Biochemist: The target is an addiction module antidote protein of the HigA family from Bacteroidota, possibly one domain of it. HigA proteins are the antitoxin halves of bacterial toxin-antitoxin pairs. Its sequence is: MSTYKVIGNDGRELRPAFPTHPGEVLEMELEARELKKSSFAMDLRMYPSHFSDILKGRRGISAAIALKLEKALGIDAAFWLRMQMDYDLAIERQKLVEA
The binder is a minibinder of 81 residues, and it starts as: SESIANLSPEDARKLLKRAAGELGASPESMKLAARRVKKVEPKLPPETREVARLIQEALEKSPKSGAVLILAIQFEKGVAQ

Predicted starting complex, target first:
Amino acid sequence: MSTYKVIGNDGRELRPAFPTHPGEVLEMELEARELKKSSFAMDLRMYPSHFSDILKGRRGISAAIALKLEKALGIDAAFWLRMQMDYDLAIERQKLVEA
Amino acid sequence: SESIANLSPEDARKLLKRAAGELGASPESMKLAARRVKKVEPKLPPETREVARLIQEALEKSPKSGAVLILAIQFEKGVAQ
């Protein structure tokens, strides 16, 4: 979704209404695999509160965390980092519009 | 800034086609997302139901597309709201 622009029928670029934090996708992955949040956080050697913050979008996914997720889930670290980048940019763009 | 739930089927198709080329999701999460979208589909207006069907098709045909998964998540949030 980040490489090329998609132009809608009204001639405007199509963008998501709200940015999706990578924590939302991560929560979906855990649910789909029937993995418990607290046990998974411990497997990553991460305090459950830090992991919960990621799932709730209060804490971002760093490169180090992205590599842990790649190893644990088999989903490329680059995917996690692209989502984080897109989220951060969307948040900052929203600030510029509202200012 | 527009939820895919509010797009015409034509615009939704363009967005889903672009998304289908991106990697990142697991087959398990794609299947779960498809089930969630299917569950809400009967409650939706006709045009939005068509978007829901397009999303389910994209989830089935693009089993590793994280971008399609993100669009499905956004759709579910958009119709819940």
């Amino acid at each position: 979704m980040s490489t090329y622009k998609v132009i809608g029928n009204d001639g405007r670029e199509l963008r998501p209404a709200f940015p999706t934090h990578p924590g939302e996708v991560l929560e979906m992955e855990l649910e789909a695999r029937e993995l418990k949040k607290s046990s998974f956080a411990m497997d990553l050697r991460m305090y459950p509160s830090h992991f919960s913050d990621i799932l709730k979008g209060r804490r971002g996914i760093s490169a180090a965390i992205a590599l842990k997720l790649e190893k644990a889930l088999g989903i490329d670290a680059a995917f996690w980092l692209r989502m984080q980048m897109d989220y951060d940019l969307a948040i900052e763009r929203q600030k510029l519009v509202e200012a | 800034s527009e939820s895919i739930a509010n797009l015409s089927p034509e615009d939704a198709r363009k967005l889903l086609k672009r998304a289908a080329g991106e990697l990142g999701a697991s087959p398990e999460s794609m299947k779960l997302a498809a089930r969630r979208v299917k569950k809400v589909e009967p409650k939706l207006p006709p045009e939005t139901r068509e978007v829901a069907r397009l999303i389910q098709e994209a989830l089935e045909k693009s089993p590793k597309s994280g971008a399609v998964l993100i669009l499905a998540i956004q759709f579910e949030k958009g119709v819940a709201q």
Which part of the target does it address?

Structural biologist: A surface with two characters. One part is loop, running from Tyr4 to Asn9 and from Leu14 to Thr20, with Val6, Leu14, Pro16, Ala17 and Phe18 offering mostly nonpolar contact. The other is helical: Val25 and Met28 are greasy, while Glu24, Glu29 and Glu31 bring negative charge. Phe79, Arg82 and Met83 lie on a further helix.

Biochemist: How does the starting binder sit on it?

Structural biologist: Its helix 1 faces the target's loops, with Asp11, Lys14, Leu15 and Arg18 around Val6, Asn9 and Leu14. Its helix 2 places Leu32 and Arg36 against Met28 and Glu31. Its helix 4 brings Leu69, Ile70, Ile73, Gln74 and Lys77 to the target's Thr20, Glu24, Val25 and Met28. Every structure and every outcome we discuss is calculated, and nothing here has been measured at the bench.

Biochemist: Start with a double variant, S1L with A33K. Ser1 is in the binder's opening loop and Ala33 is in helix 2.

Structural biologist: Together they are predicted to be strongly deleterious, so the baseline stays as it is. Ser1 rests on the target's Ala17, and Ala33 only grazes Met28. In the variant, the model cannot place Leu1 or Lys33 reliably. A long, charged lysine may be a poor replacement for a small alanine near Met28, but the pair doesn't tell us which mutation does the harm.

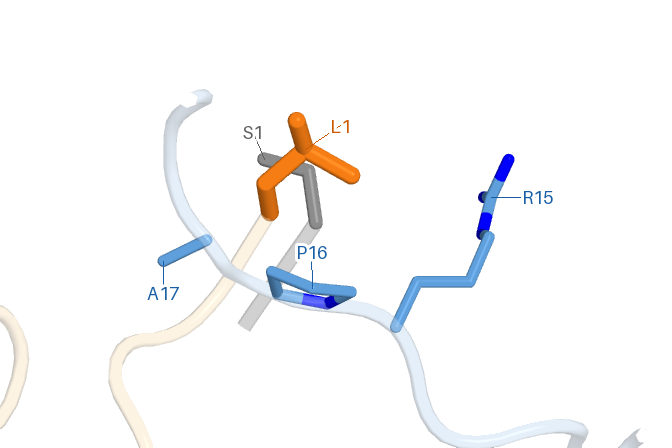
Close-up of S1L beside the target's Arg15, Pro16 and Ala17, with the old side chain gray, the new one orange and the target's residues blue. The close-ups each come from a single predicted structure, whose polar contacts are dashed; some don't hold up in repeat predictions, and the text doesn't count them.

Biochemist: What about S1H, alone, at that same first position?

Structural biologist: It is predicted to be neutral, and the baseline is kept. His1 lies against the target's Ala17 just as Ser1 does. The unchanged contact fits the unchanged outcome, and it suggests that this spot is not demanding about polar side chains of different size.

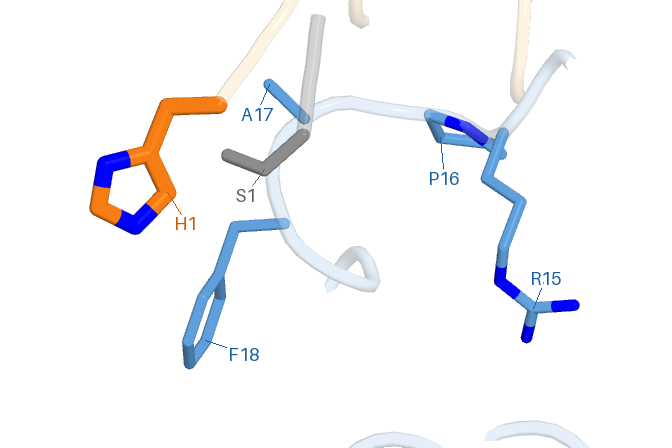
Close-up of S1H with the target's Arg15, Pro16, Ala17 and Phe18.

Biochemist: Now L32Q, in the middle of the binder's helix 2.

Structural biologist: The variant is inferior by the score and is not carried forward. Leu32 covers the target's Met28, Ala32 and the side of Glu31. Gln32 has no dependable position in the model. A polar amide is probably a weaker match than leucine for the nonpolar Met28 and Ala32.

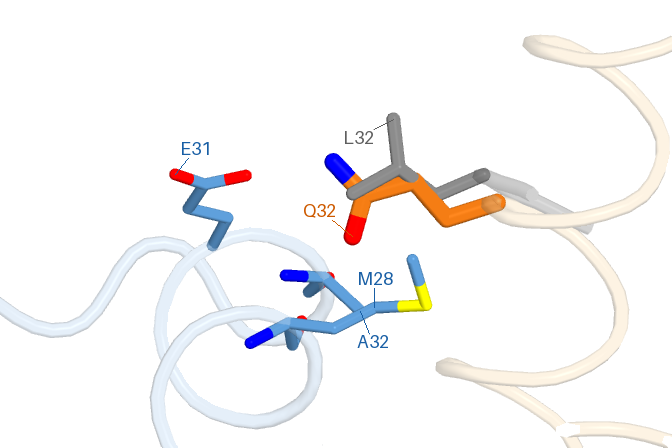
Close-up of L32Q with the target's Met28, Glu31 and Ala32.

Biochemist: Next, E10P with A67V. Glu10 is near the start of helix 1, and Ala67 is in helix 4.

Structural biologist: The pair comes out ahead in the prediction, and both mutations enter the baseline. Glu10 hydrogen-bonds to the target's Asn9, whereas Pro10 merely skims it. Ala67 has no lasting contact with the target, while Val67 reaches Tyr4. The larger nonpolar side chain at 67 may help to offset the lost hydrogen bond, although neither mutation is tested separately.

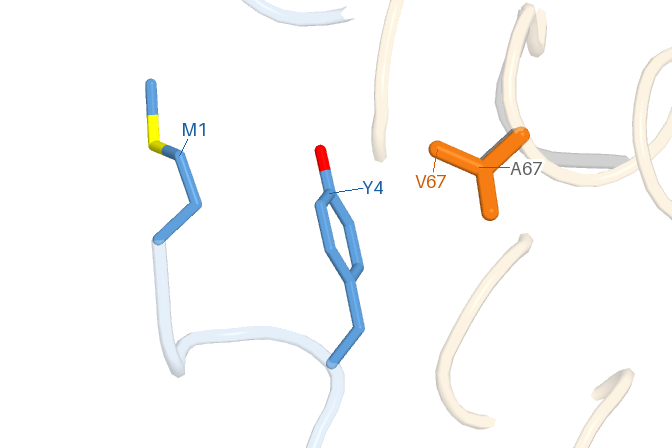
Close-up of A67V with the target's Met1 and Tyr4.

Biochemist: On that new baseline, consider L23F with S29N. Leu23 is in the loop before helix 2, and Ser29 is in the helix itself.

Structural biologist: The double variant comes out behind in the prediction, so neither mutation is kept. Leu23 lightly touches the target's Phe79; Phe23 moves onto Asp76 instead. Ser29 hydrogen-bonds to Glu29, and Asn29 keeps that bond while adding one to the backbone of Val25 and a contact with Met28. Elsewhere, the binder's Ser26 loses its backbone hydrogen bond to Glu29, Ile73 leaves Val25, and the binder's Glu28 comes close to the target's Glu29. Those two like charges may count against the variant, but the shares of the two mutations can't be separated.

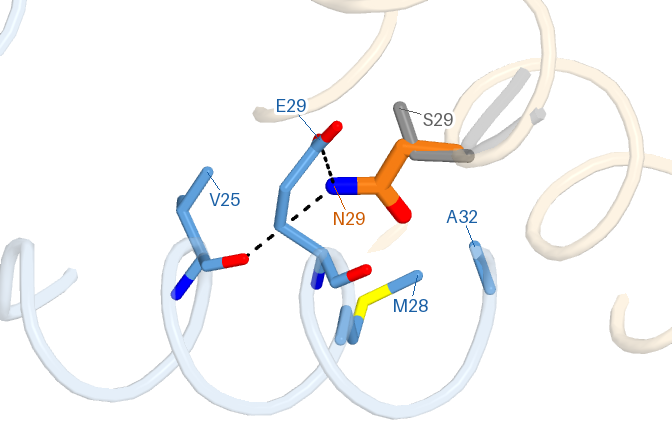
Close-up of S29N with the target's Val25, Met28, Glu29 and Ala32.

Biochemist: Then L23G, which strips the side chain from that loop position.

Structural biologist: This one is superior by the score, by a large margin, and Gly23 joins the baseline. The local contact hardly changes, since residue 23 only brushes the target's Phe79 either way. The differences appear along the binder's helix 4: Val67 now lies on Phe79, Leu69 on Met28 and Ile70 on Val25. Perhaps less bulk in the loop lets that helix settle more closely, though the contacts at 23 itself don't show it.

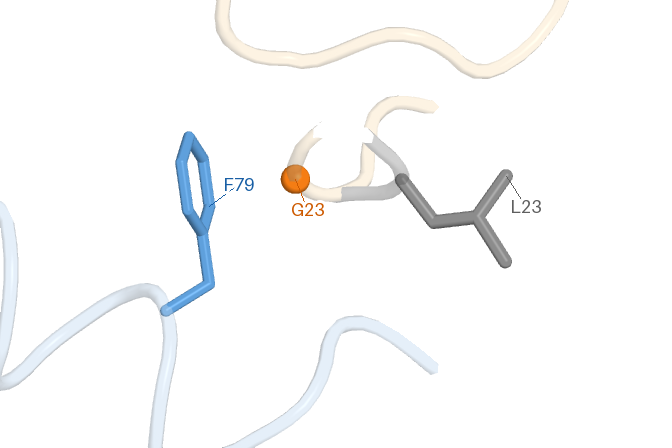
Close-up of L23G with the target's Phe79.

Biochemist: Val67 now faces Phe79. What does V67F do there?

Structural biologist: It is predicted to be deleterious, and valine stays. Phe67 still covers the target's Phe79 and also reaches Arg82, so the variant gains contact and yet scores lower. A plausible reason is size: phenylalanine may be too bulky for the room available here.

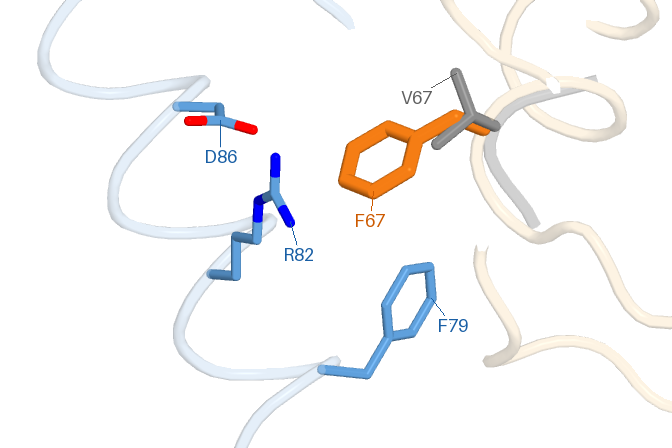
Close-up of V67F with the target's Phe79, Arg82 and Asp86.

Biochemist: Consider E22D, next to Gly23 in the loop. The charge is the same and the side chain is shorter.

Structural biologist: The variant falls far behind in the prediction and is dropped. In the baseline, Glu22 hydrogen-bonds to the target's Tyr4. Asp22 bonds to Thr3 instead, and the contacts of Val67 with Phe79 and of Ile70 with Val25 disappear. The shorter acid probably can't reach Tyr4 as glutamate does, so length seems to matter here as well as charge.

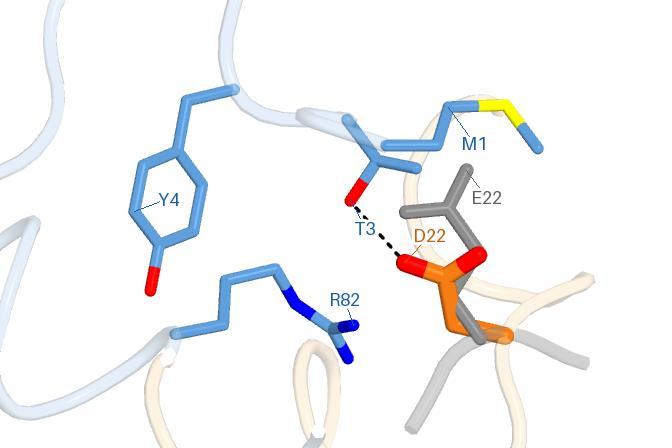
Close-up of E22D with the target's Met1, Thr3, Tyr4 and Arg82.

Biochemist: K77R also keeps its charge, this time near the end of helix 4.

Structural biologist: By the score, it makes no real difference, and Lys77 remains. Lysine and arginine both form a salt bridge with the target's Glu24. The likely requirement is a positive charge opposite that acid, which either side chain supplies.

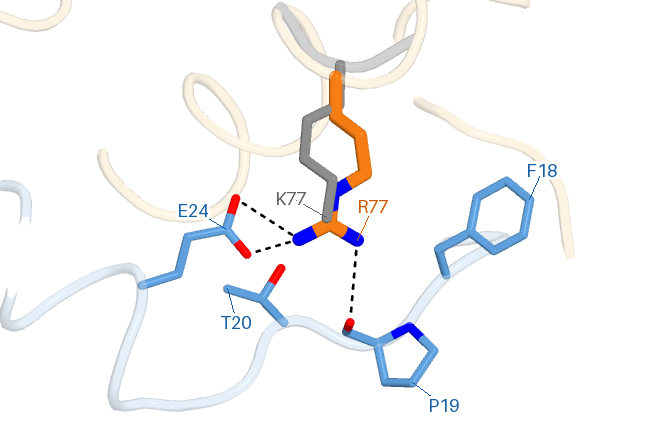
Close-up of K77R with the target's Phe18, Pro19, Thr20 and Glu24.

Biochemist: What if two positive charges on helix 1 are reversed at once, K14E with R18E?

Structural biologist: The double variant is inferior by the score, and the baseline is unchanged. Lys14 hydrogen-bonds to the target's Asn9, while Glu14 has only a glancing contact with Val6. Arg18 lies along Tyr4 and Val6, but Glu18 keeps only Val6. Asp11 also loses Gly8, and helix 4 loses the contacts of Val67 with Phe79 and Ile70 with Val25. Losing the bond to Asn9 may be part of the cost, but the two reversals aren't tested apart.

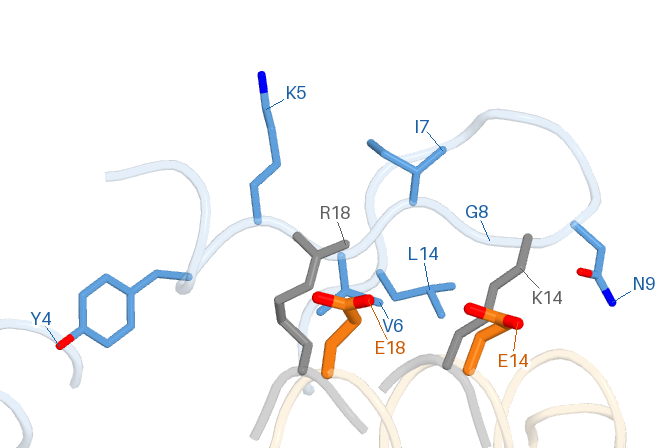
Close-up of K14E and R18E with the target's Tyr4, Lys5, Val6, Ile7, Gly8, Asn9 and Leu14.

Biochemist: Back to the opening loop for E2P.

Structural biologist: It is predicted to be neutral, so Glu2 stays. Residue 2 starts with a backbone-to-backbone hydrogen bond to the target's Ala17. Pro2 gives that up and only lightly meets Arg15, Pro16 and Ala17. The single bond at this end of the binder apparently adds little to the predicted binding.

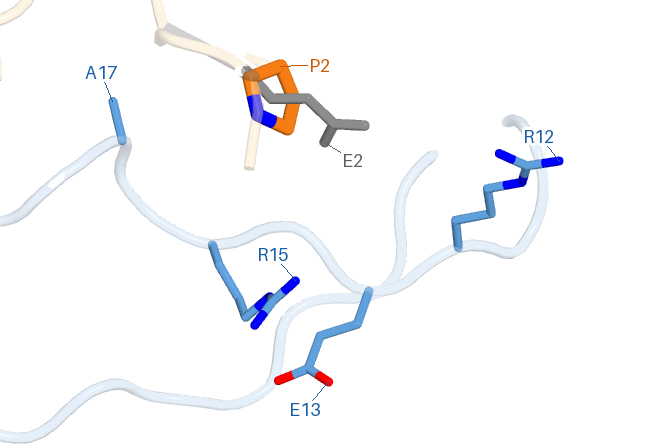
Close-up of E2P with the target's Arg12, Glu13, Arg15 and Ala17.

Biochemist: R36Q, on helix 2, removes a charge but leaves a polar side chain.

Structural biologist: The prediction puts it far behind, and arginine is retained. Arg36 lies over the target's Met28 and forms a salt bridge with Glu31. Gln36 makes only slight contact with both. Asp11, Val67 and Ile70 also lose contacts, with Gly8, Phe79 and Val25 respectively. An uncharged amide can't replace a salt bridge, which is the likeliest reason for the drop.

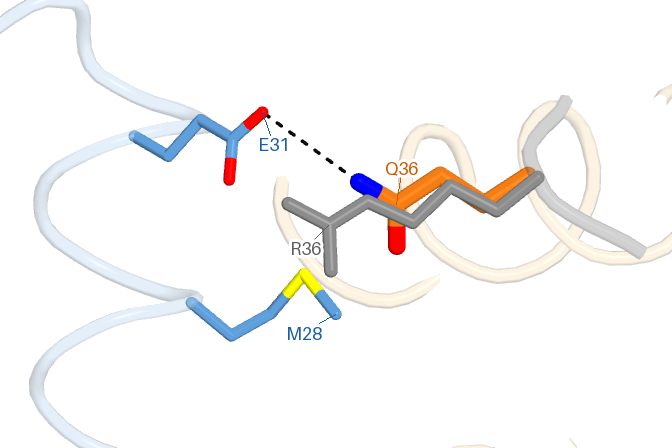
Close-up of R36Q with the target's Met28 and Glu31.

Biochemist: Now the last residue of the chain, with Q81R.

Structural biologist: The score barely distinguishes it from the baseline, which stands. Gln81 has no stable contact with the target. Arg81 lies on Phe18, and the binder's Ser3 comes to rest there too. Extra contact at this chain end seems to carry little weight in the prediction.

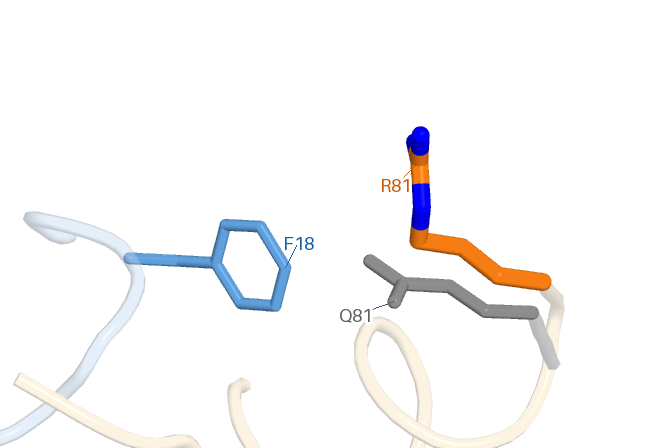
Close-up of Q81R with the target's Phe18.

Biochemist: Another pair in the loop before helix 2: E22M with A25P.

Structural biologist: The pair is predicted to be strongly deleterious and is set aside. Glu22 holds its hydrogen bond to the target's Tyr4, and Ala25 sits at the edge of Glu29 and Ile75. Neither Met22 nor Pro25 has a trustworthy position in the model. Methionine's nonpolar side chain can't make glutamate's hydrogen bond, which may contribute, but the effect of proline isn't isolated.

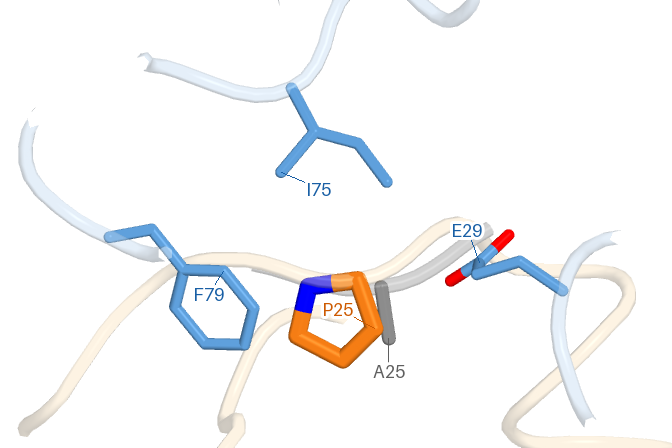
Close-up of A25P with the target's Glu29, Ile75 and Phe79.

Biochemist: V79L is a small change between two greasy side chains, near the end of helix 4.

Structural biologist: It is inferior by the score, and by a wide margin, so Val79 stays. Neither valine nor leucine at 79 has a steady contact with the target. Asp11 loses Gly8 and Val67 loses Phe79, both away from the mutation. The contacts don't explain why so modest a change costs so much.

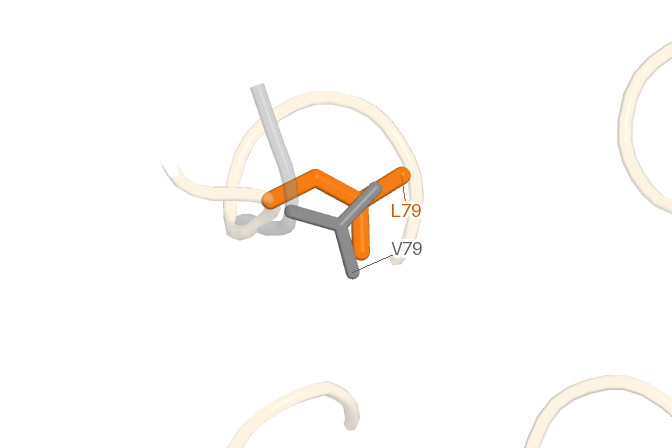
Close-up of V79L, where no target residue is close enough to be drawn.

Biochemist: G24Y with I73T pairs a loop position with one on helix 4.

Structural biologist: Together they come out far behind in the prediction, and the baseline holds. Gly24 just meets the target's Ile75 and Phe79, while Ile73 lies firmly on Val25 and Met28. The model is unsure where Tyr24 and Thr73 go. Threonine is smaller and more polar than isoleucine, so it probably covers Val25 and Met28 less well, but the share due to Tyr24 is unknown.

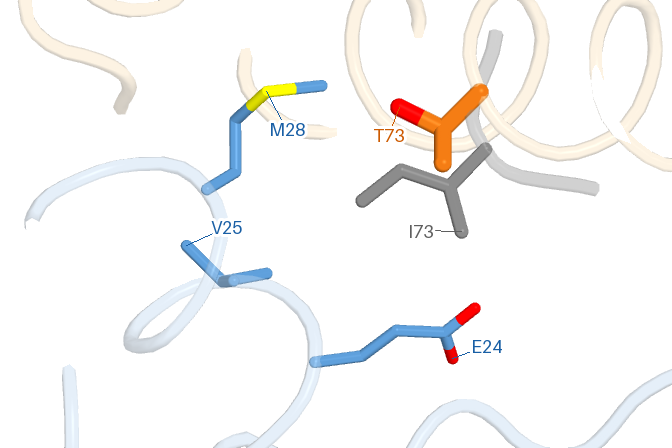
Close-up of I73T with the target's Glu24, Val25 and Met28.

Biochemist: And S29A, at the helix 2 position where asparagine appeared earlier as half of a pair?

Structural biologist: It is predicted to be beneficial, and Ala29 enters the baseline. Ser29 hydrogen-bonds to the target's Glu29 and also touches it. Ala29 loses the bond but keeps the touch. The bond looks dispensable, perhaps because the binder's Ser26 also hydrogen-bonds to Glu29.

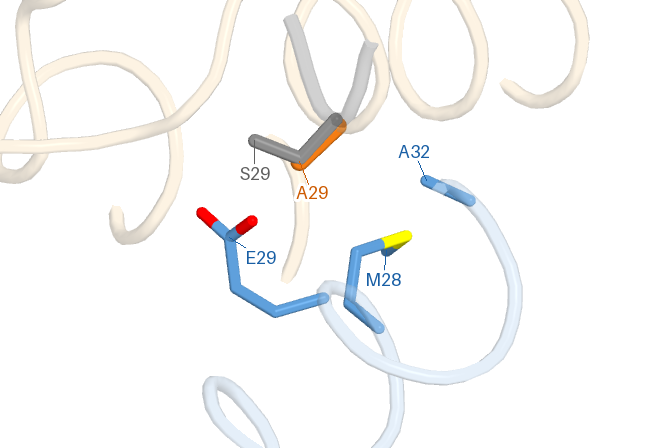
Close-up of S29A with the target's Met28, Glu29 and Ala32.

Biochemist: Where does that leave the design?

Structural biologist: That last variant is the overall best. It carries E10P, L23G, S29A and A67V, and it is predicted to be far better than the starting design. Its sequence is: SESIANLSPPDARKLLKRAAGEGGASPEAMKLAARRVKKVEPKLPPETREVARLIQEALEKSPKSGVVLILAIQFEKGVAQ

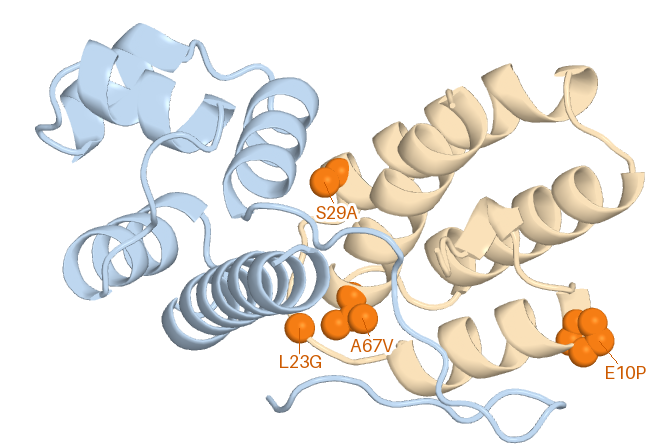
The whole final complex, with the target pale blue, the binder pale orange and the side chains that differ from the start shown as orange spheres.

Biochemist: So what does this target want from a binder?

Structural biologist: The predictions favor nonpolar side chains around the target's Met28. Leu32, Leu69 and Ile73 all meet it in the final model. Glutamine at 32 is predicted to be worse, and threonine at 73 appears only in a losing pair. Near Phe79, valine at 67 is favored over phenylalanine, so more contact is not automatically better.

Biochemist: And the charged positions?

Structural biologist: They favor positive charge opposite the target's acids. Arg36 pairs with Glu31, and losing that charge is costly in the prediction. Lys77 pairs with Glu24, and arginine serves equally well. On helix 1, Lys14 and Arg18 suit the Asn9, Tyr4 and Val6 region better than two glutamates do, though only as a pair. Glu22 is best left alone: aspartate is predicted to be much worse, and methionine fails alongside A25P. Its bond to Tyr4 is not among the final model's contacts, however, so the reason remains open.

Biochemist: What should a designer avoid, and where is there freedom?

Structural biologist: Avoid bulk in the loop before helix 2. Glycine at 23 is strongly favored over leucine, while phenylalanine there and tyrosine at 24 appear only in losing pairs. At 29, small alanine beats serine despite losing a hydrogen bond. Leave Val79 in place too, even though its contacts don't say why. The chain ends are more forgiving: histidine at 1, proline at 2 and arginine at 81 are all predicted to be neutral. Effort is better spent on the helices that face Met28, Glu31 and Glu24.